Questions on a designed binder for the hydroperoxide resistance protein, step by step

The target is the hydroperoxide resistance protein, an OsmC-like protein from bacteria.
Target sequence: MMRWGRSMTIQATWKPSQGNSICQLTNGTAAWQADLDASAGGDTRYPNPHDLLDSALAACTTLTLQLYAKRKGYPITEVHVSVGHEEANGTYTMQREVKVSGDLSPQILEDLLRVANRCPVHKTLSGQFSIQTSLA
Starting binder sequence: GSPSLPLSADEARLYAEWMADHAEAYANNGEFTEEDRRLFDAFKEAVENGDPRANELLDQLMDRMFGQ

Modelled complex:
């Protein structure tokens, strides 16, 4: 029996043995690290939390483009997505740049650009958020 | 049109996971109709049963989700 749409719980842990601010993350199968920005005393070897937020959009866009293009039979050879952000006046503005390589017509490129705007994380980030906190 | 390209069992599972993410995001934004739900449910069932109708259902879902 397959289960689709079920979210995995992300776990983030700090202990004194890890250093001042290095945070260990897992979704139950993969592992990665985060830290504070260098200006806040973090180690620059690891992404900070806003880097992780930006990376969610970058990864979602990349995966969506390659899965869509593969199904359509488009002869892509690479998908490259970069995401940066700017915070001002209570707004978090994300700038996404998409580069798709391959022997691609202008019509195919136009189609892929349209699809980039329709990845699931893009839709999620465009909606409302509710954050509920509890003590375990 | 052309017949839908065949999906391997692994590909079908991969695209089902991908479509589930889209369905959830669209539903939360009020952009997932009863017809979209019907098609998505049919696609999931076809994938689970190894039914080759999954191929055409995936293409129909992609057309609806991405607006071709």
């Amino acid at each position: 029996m397959m289960r689709w749409g079920r979210s995995m719980t992300i776990q983030a842990t700090w202990k004194p043995s890890q250093g001042n601010s290095i945070c260990q993350l897992t979704n139950g199968t993969a592992a990665w690290q985060a830290d504070l920005d260098a200006s806040a005393g973090g180690d620059t070897r690891y992404p900070n939390p806003h880097d992780l937020l930006d990376s969610a959009l970058a990864a979602c866009t990349t995966l969506t483009l390659q899965l869509y293009a593969k199904r359509k039979g488009y002869p892509i050879t690479e998908v490259h997505v970069s995401v940066g952000h700017e915070e001002a006046n209570g707004t978090y503005t994300m700038q996404r740049e998409v580069k798709v390589s391959g022997d691609l017509s202008p019509q195919i490129l136009e189609d892929l650009l349209r699809v980039a705007n329709r990845c699931p994380v893009h839709k999620t980030l465009s909606g409302q958020f509710s954050i509920q906190t509890s003590l375990a | 049109g052309s017949p839908s390209l065949p999906l391997s069992a692994d590909e079908a599972r991969l695209y089902a996971e991908w479509m589930a993410d889209h369905a959830e995001a669209y539903a939360n934004n009020g952009e997932f109709t009863e017809e979209d739900r019907r098609l998505f449910d049919a696609f999931k069932e076809a994938v689970e049963n190894g039914d080759p109708r999954a191929n055409e259902l995936l293409d129909q879902l992609m057309d609806r989700m991405f607006g071709q």
Every structure and every binding outcome below was computed by a model, not measured at the bench, so whether any of these designs really binds is unknown.

Step 1 starts from the binder above, the first running best. In helix 1, W18 hydrogen-bonds to the target's T64 and packs on its T64, L67 and Y68, while A25 sits against the target's P120 and K123. Hypothetically, would W18→M plus A25→I make this binder worse at binding the target or better?

Prediction: worse, by a wide margin. The model finds no reliable placement for this variant, so there are no new contacts to read and the two mutations can't be told apart. The running best stays as it was.

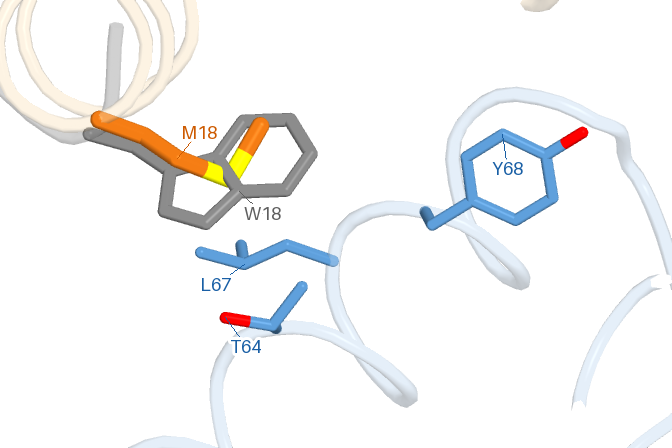
Close-up of W18→M, with the old side chain gray, the new one orange and the target's T64, L67 and Y68 blue. The close-ups each come from a single predicted structure, whose polar contacts are dashed; the text follows the consensus of the predictions, so the two can differ.

Step 2 stays in helix 1, where R13 makes only slight contact with the target's W4 and E17 packs on that same W4. We would like to know, if possible, whether the R13→D, E17→M variant should be considered a downgrade from the running best.

Prediction: yes, a downgrade. D13 gains a salt bridge with the target's R3 and a backbone hydrogen bond to W4, and M17 still packs on W4. Binder residues A25 and N29 lose their packing on K123, which may be part of the cost. Neither mutation is kept.

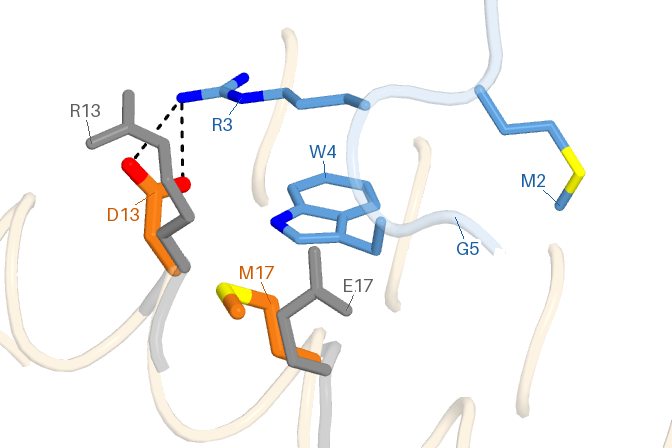
Close-up of R13→D and E17→M, with the target's M2, R3, W4 and G5.

Step 3 pairs a loop residue, L7, which packs on the target's R71, with A25 of helix 1, which lies against P120 and K123. What do L7→Q and A25→E do to the binder's affinity for the target?

Prediction: they lower it, and by a lot. Again the model gives no dependable pose, so the contacts can't say which mutation does the harm. The running best is unchanged.

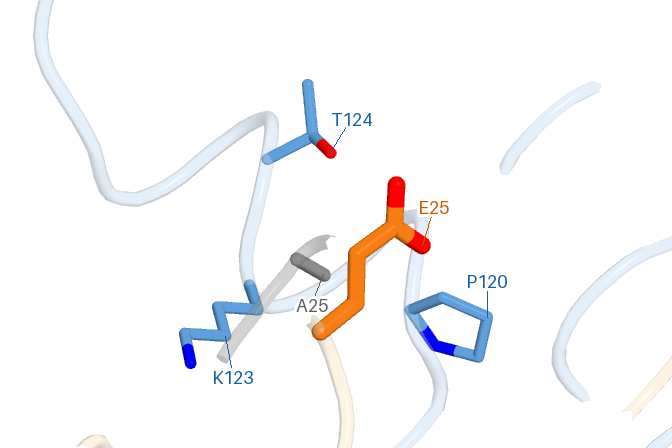
Close-up of A25→E, with the target's P120, K123 and T124.

Step 4 changes two neighbours in helix 1, D21 and H22, both packed on the target's P120. Comment on whether D21→H together with H22→F favours or disfavours binding to the target.

Prediction: it favours binding. H21 still packs on P120, while F22 reaches both P120 and R118. A likely reason is that phenylalanine offers a larger nonpolar surface than histidine, though the two mutations were not separated. Both are carried forward in the new running best.

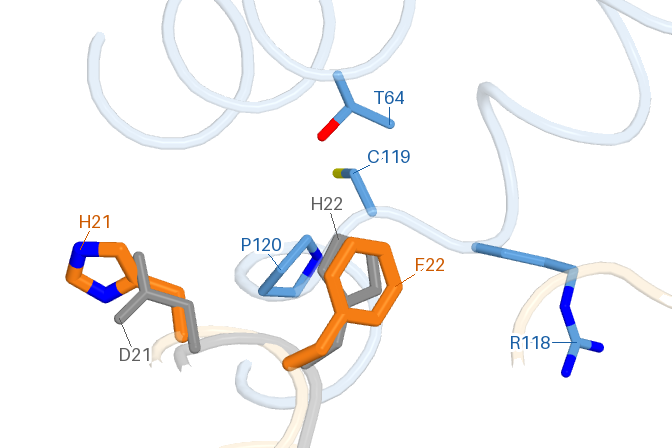
Close-up of D21→H and H22→F, with the target's T64, R118, C119 and P120.

Step 5 takes A16, which packs on the target's W4, and Y26, whose side chain hydrogen-bonds to the backbone of R118 while packing on K123. Can the A16→L, Y26→N variant out-bind the running best?

Prediction: no, it falls short. L16 still packs on W4 and N26 on K123, but the hydrogen bond to R118 is gone. Its loss, along with that of tyrosine's ring, probably contributes. Both mutations are dropped.

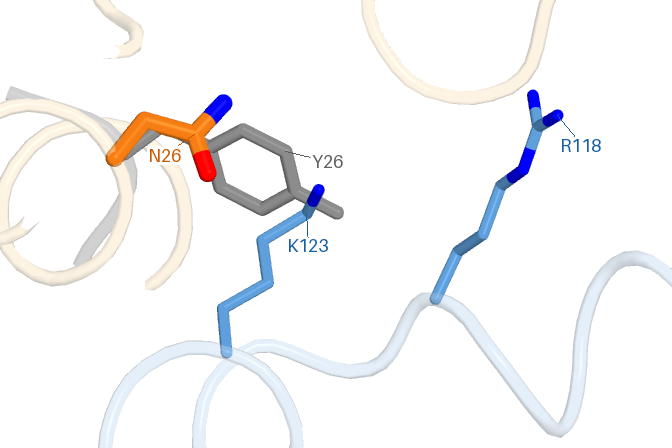
Close-up of Y26→N, with the target's R118 and K123.

Step 6 concerns E31, a loop residue in a salt bridge with the target's K123, and L58 in helix 3, which packs on R71. Does E31→I with L58→V give this binder better affinity for the target than the running best has?

Prediction: no, poorer affinity. I31 hardly meets K123, whereas V58 still packs on R71. Isoleucine has no charge to pair with the lysine, which plausibly accounts for some of the drop. The running best stands.

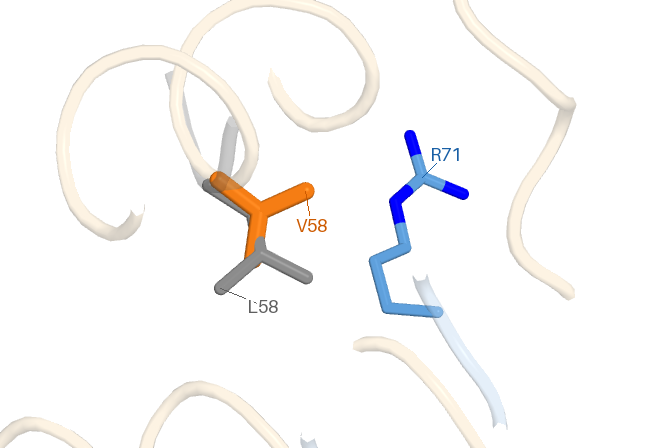
Close-up of L58→V, with the target's R71.

Step 7 turns to F22, packed on the target's R118 and P120, and to N55 in helix 3, whose backbone hydrogen-bonds to R71. Hypothetically, would F22→D and N55→Y make this binder worse at binding the target or better?

Prediction: worse, and heavily so. No trustworthy pose emerges, so the contacts offer no explanation and the blame can't be divided. Neither mutation is kept.

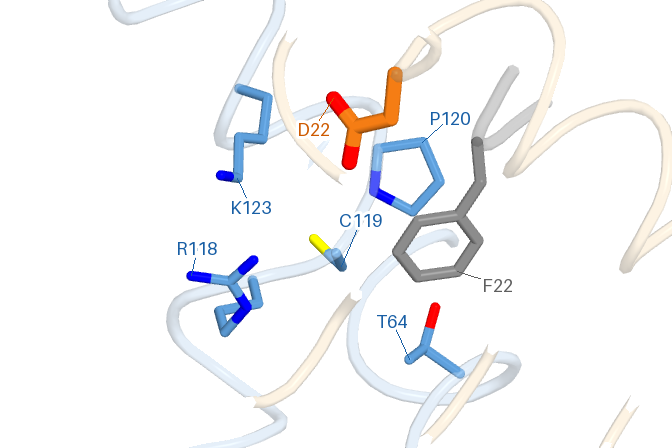
Close-up of F22→D, with the target's T64, R118, C119, P120 and K123.

Step 8 involves E11 of helix 1, in a salt bridge with the target's K70, and L58 of helix 3, packed on R71. We would like to know, if possible, whether the E11→F, L58→W variant should be considered a downgrade from the running best.

Prediction: yes, a severe downgrade. The model cannot settle the complex. Phenylalanine certainly can't form the salt bridge with K70, but how much that matters beside the change at 58 is unknown. The running best holds.

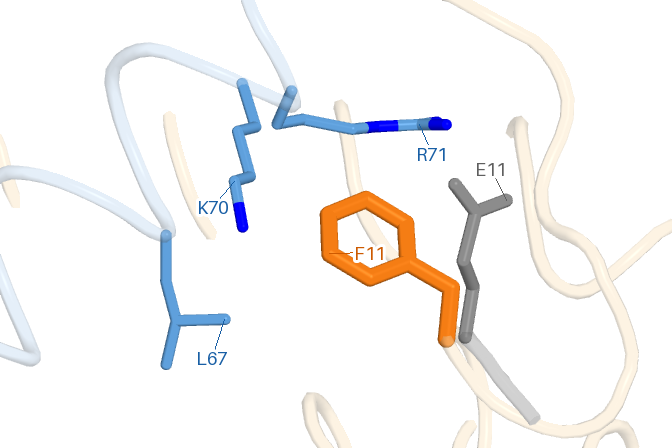
Close-up of E11→F, with the target's L67, K70 and R71.

Step 9 alters two tyrosines in helix 1. Y15 hydrogen-bonds through its side chain to the backbone of the target's L67 and R71 and packs on both; Y26 does the same kind of bonding with R118 and packs on K123. What do Y15→W and Y26→D do to the binder's affinity for the target?

Prediction: they lower it greatly. W15 packs on L67, Y68 and R71, and D26 gains a salt bridge with K123, yet the side-chain hydrogen bonds of both tyrosines vanish. The new contacts apparently don't make up for them. Both mutations are set aside.

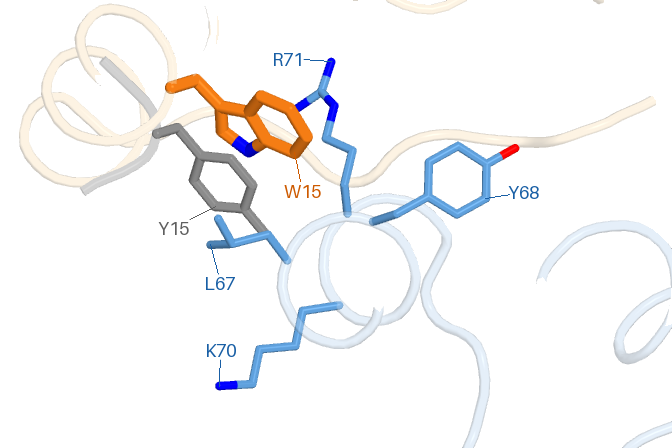
Close-up of Y15→W, with the target's L67, Y68, K70 and R71.

Step 10 changes two loop residues: L7, packed on the target's R71, and G67, which has only a faint contact with R114. Comment on whether L7→D with G67→A favours or disfavours binding to the target.

Prediction: it disfavours binding, strongly. D7 holds no lasting contact with the target, and A67 touches R114 and R118 only lightly. Despite its negative charge, aspartate doesn't engage R71 here, and leucine's nonpolar packing is lost. The running best remains.

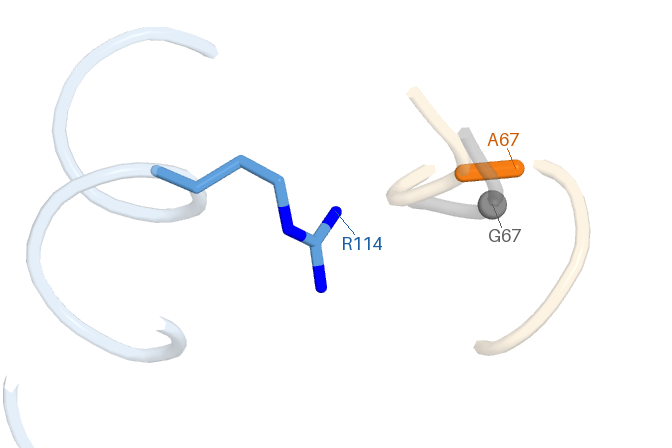
Close-up of G67→A, with the target's R114.

Step 11 is at the binder's far end. F66 packs on the target's T64, Y68, V115 and R118, and its backbone hydrogen-bonds to R114; Q68 packs on R114. Can the F66→Q, Q68→Y variant out-bind the running best?

Prediction: no, it falls far short. Q66 hydrogen-bonds to the target's Y68 and D111 but packs only on that Y68, and the binder's new tyrosine at 68 finds no stable partner. Swapping a large aromatic for a polar side chain probably costs much of the packing. Nothing is carried forward.

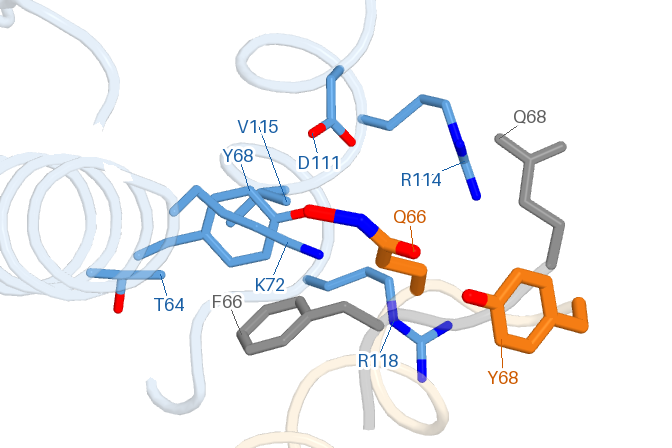
Close-up of F66→Q and Q68→Y, with the target's T64, Y68, K72, D111, R114, V115 and R118.

Step 12 takes L5, a loop residue whose backbone hydrogen-bonds to the target's R71, and N29 in helix 1, which packs on K123. Does L5→K with N29→A give this binder better affinity for the target than the running best has?

Prediction: yes, better affinity. K5 keeps the backbone hydrogen bond and A29 still packs on K123, so the listed contacts don't explain the gain. Both mutations join the running best.

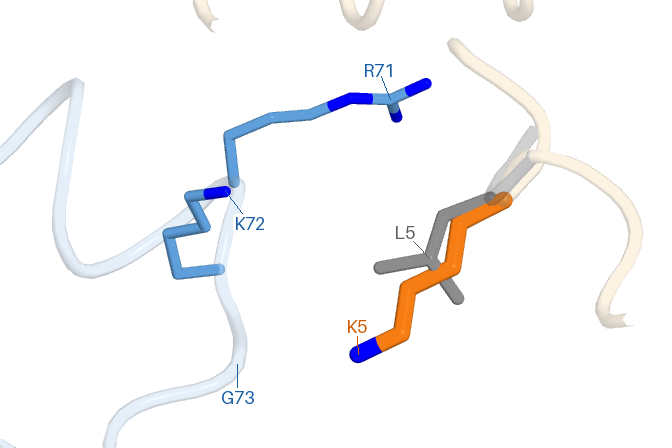
Close-up of L5→K, with the target's R71, K72 and G73.

Step 13 returns to position 21, where H21 packs on the target's G5 and P120, and to N55, whose backbone hydrogen-bonds to R71. Hypothetically, would H21→M and N55→A make this binder worse at binding the target or better?

Prediction: better. M21 packs on P120, and A55 keeps the backbone hydrogen bond. Methionine's nonpolar side chain may suit the proline, although contacts elsewhere are lost: E48's hydrogen bond to W4 and D63's salt bridge with K72. Both mutations are kept in the new running best.

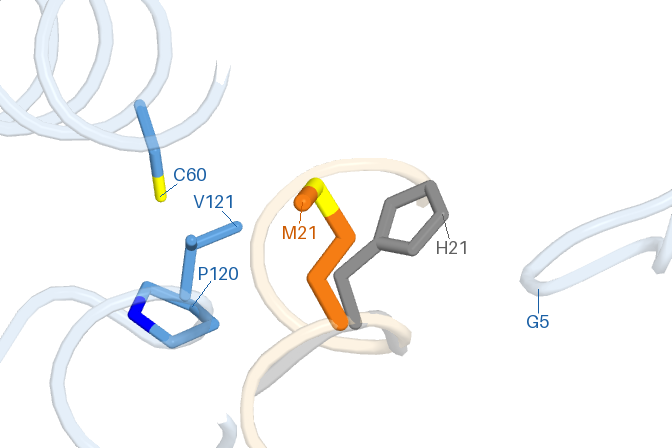
Close-up of H21→M, with the target's G5, C60, P120 and V121.

Step 14 affects Y26, with its side-chain hydrogen bond to the backbone of the target's R118 and its packing on K123, and E48 in helix 2, packed on M2 and W4. We would like to know, if possible, whether the Y26→M, E48→D variant should be considered a downgrade from the running best.

Prediction: yes, a downgrade. M26 still packs on K123 but can't replace tyrosine's hydrogen bond, a probable part of the loss. D48, one carbon shorter, keeps W4 and loses M2. The running best is untouched.

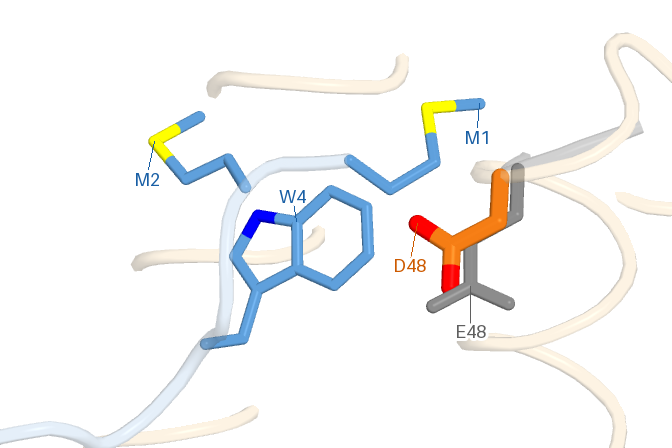
Close-up of E48→D, with the target's M1, M2 and W4.

Step 15 changes A16, packed on the target's W4, and M21, packed on P120. What do A16→L and M21→Y do to the binder's affinity for the target?

Prediction: they lower it. Y21 still packs on P120, but L16 has no steady contact, and V47 and E48 lose their packing on W4. Leucine's extra bulk may be unwelcome near W4. Neither mutation is retained.

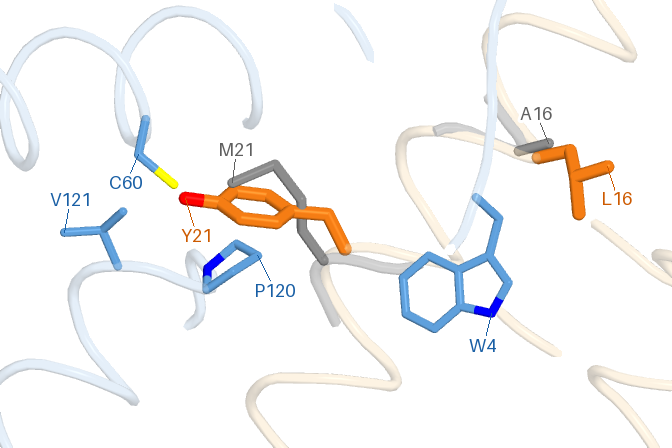
Close-up of A16→L and M21→Y, with the target's W4, C60, P120 and V121.

Step 16 involves F22, packed on the target's R118 and P120, and L58, packed on R71. Comment on whether F22→Q with L58→P favours or disfavours binding to the target.

Prediction: it disfavours binding, by a large margin. The modelled complex is too uncertain to interpret. Proline commonly disrupts helices, and 58 lies in one, but glutamine at 22 could be as much to blame. The running best stays.

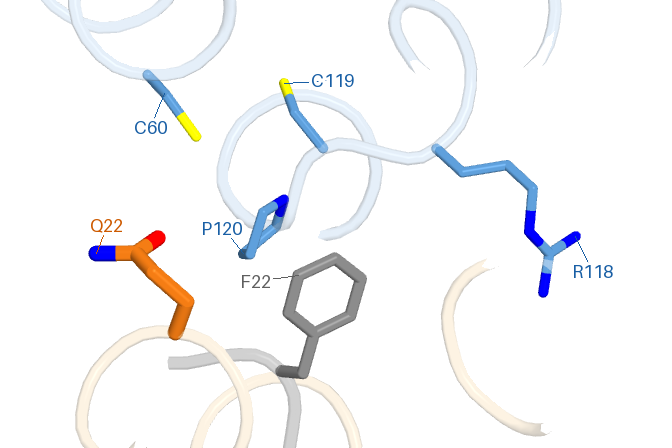
Close-up of F22→Q, with the target's C60, R118, C119 and P120.

Step 17 is in the first loop. S4 only grazes the target's R71, while K5 hydrogen-bonds to R71 through its backbone and to R71's backbone through its side chain. Can the S4→D, K5→M variant out-bind the running best?

Prediction: no, it ties. D4 has no steady contact. M5 keeps its backbone hydrogen bond and packs on R71, which may offset the lost side-chain bond. With no gain, neither mutation is carried forward.

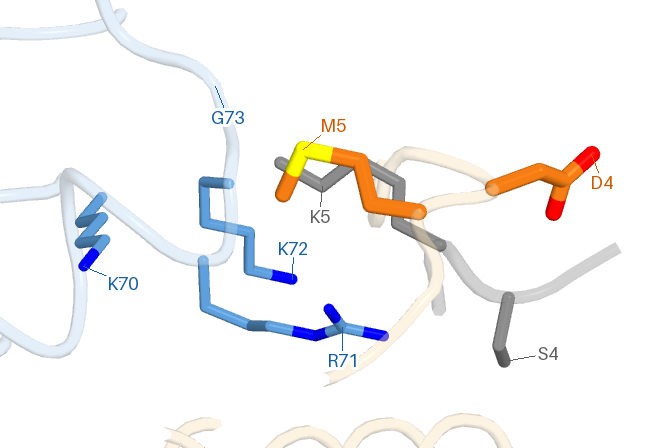
Close-up of S4→D and K5→M, with the target's K70, R71, K72 and G73.

Step 18 pairs L14, packed on the target's L67, with F22, packed on R118 and P120. Does L14→Y with F22→A give this binder better affinity for the target than the running best has?

Prediction: no, poorer affinity. Y14 makes no lasting contact and A22 only brushes P120. Alanine is too small to replace phenylalanine's packing, a likely factor alongside the change at 14. The running best is kept.

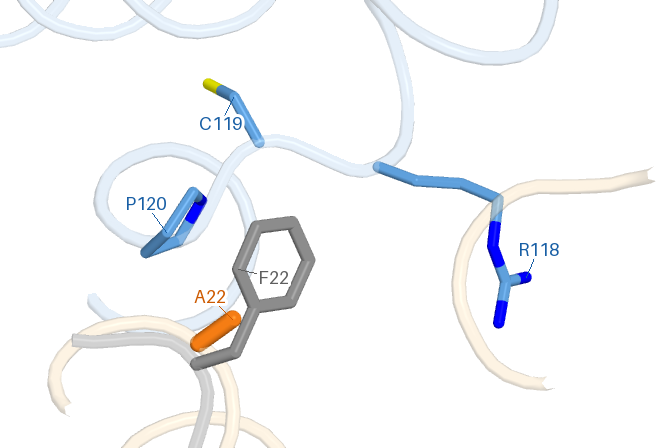
Close-up of F22→A, with the target's R118, C119 and P120.

Step 19 combines S4, barely in contact with the target's R71, and W18, which hydrogen-bonds to T64 and packs on T64, L67 and Y68. Hypothetically, would S4→D and W18→F make this binder worse at binding the target or better?

Prediction: worse. F18 still packs on T64 and L67 but loses Y68 and the hydrogen bond, which phenylalanine's side chain cannot make. Since S4→D was also present in the tie at step 17, W18→F is the likelier cause. Neither mutation is adopted.

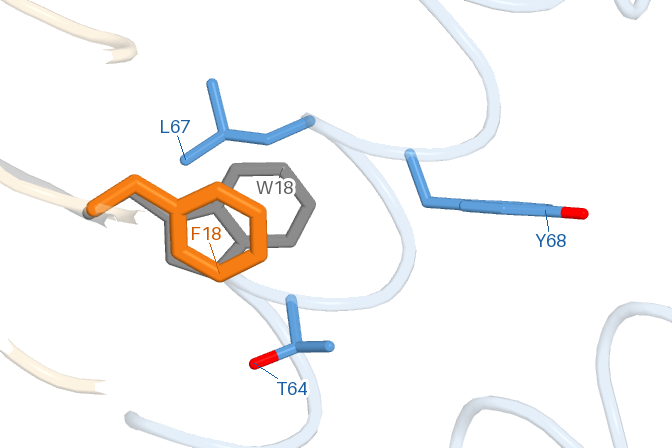
Close-up of W18→F, with the target's T64, L67 and Y68.

The overall best is therefore the running best from step 13. It differs from the start by L5→K, D21→M, H22→F, N29→A and N55→A, and is predicted to bind far better.
Final binder sequence: GSPSKPLSADEARLYAEWMAMFAEAYANAGEFTEEDRRLFDAFKEAVENGDPRAAELLDQLMDRMFGQ

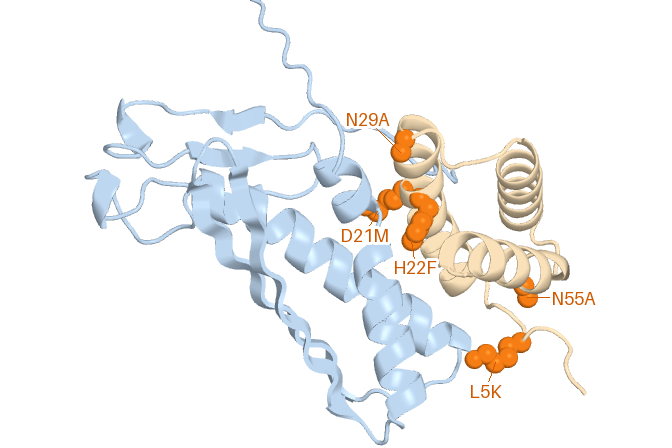
The whole final complex, with the target pale blue, the binder pale orange and the side chains that differ from the start as orange spheres.

What does this target want from a binder? The predictions favor large aromatics at three places: W18 against the target's T64, L67 and Y68; F22 against R118 and P120; and F66 across T64, Y68, V115 and R118. Every replacement tried for these residues lost ground, though always alongside another mutation. Tyrosine is favored at 26, where asparagine, aspartate and methionine all gave up the hydrogen bond to R118's backbone, and probably at 15, tested only once.

Leucines at 7 and 58 suit R71, whose side chain can be packed against as well as paired with a charge. Acids seem useful at 11 and 31, facing K70 and K123, but a negative charge is no cure-all: aspartate at 7 or 26 came with large losses. Near P120, methionine at 21 belongs to the best design, and tyrosine there came with a loss.

Small residues look safest at 16, beside W4, and at 25, beside P120 and K123. Positions 5, 29 and 55 accepted changes, with alanine working at the last two, while tyrosine at 55 appeared only in a failed pair. What to avoid, then, is bulk at 16 or 25, polar or shrunken side chains at 22, and trading away tyrosine 26. As most mutations came in pairs, these remain leanings of the model, not proven rules.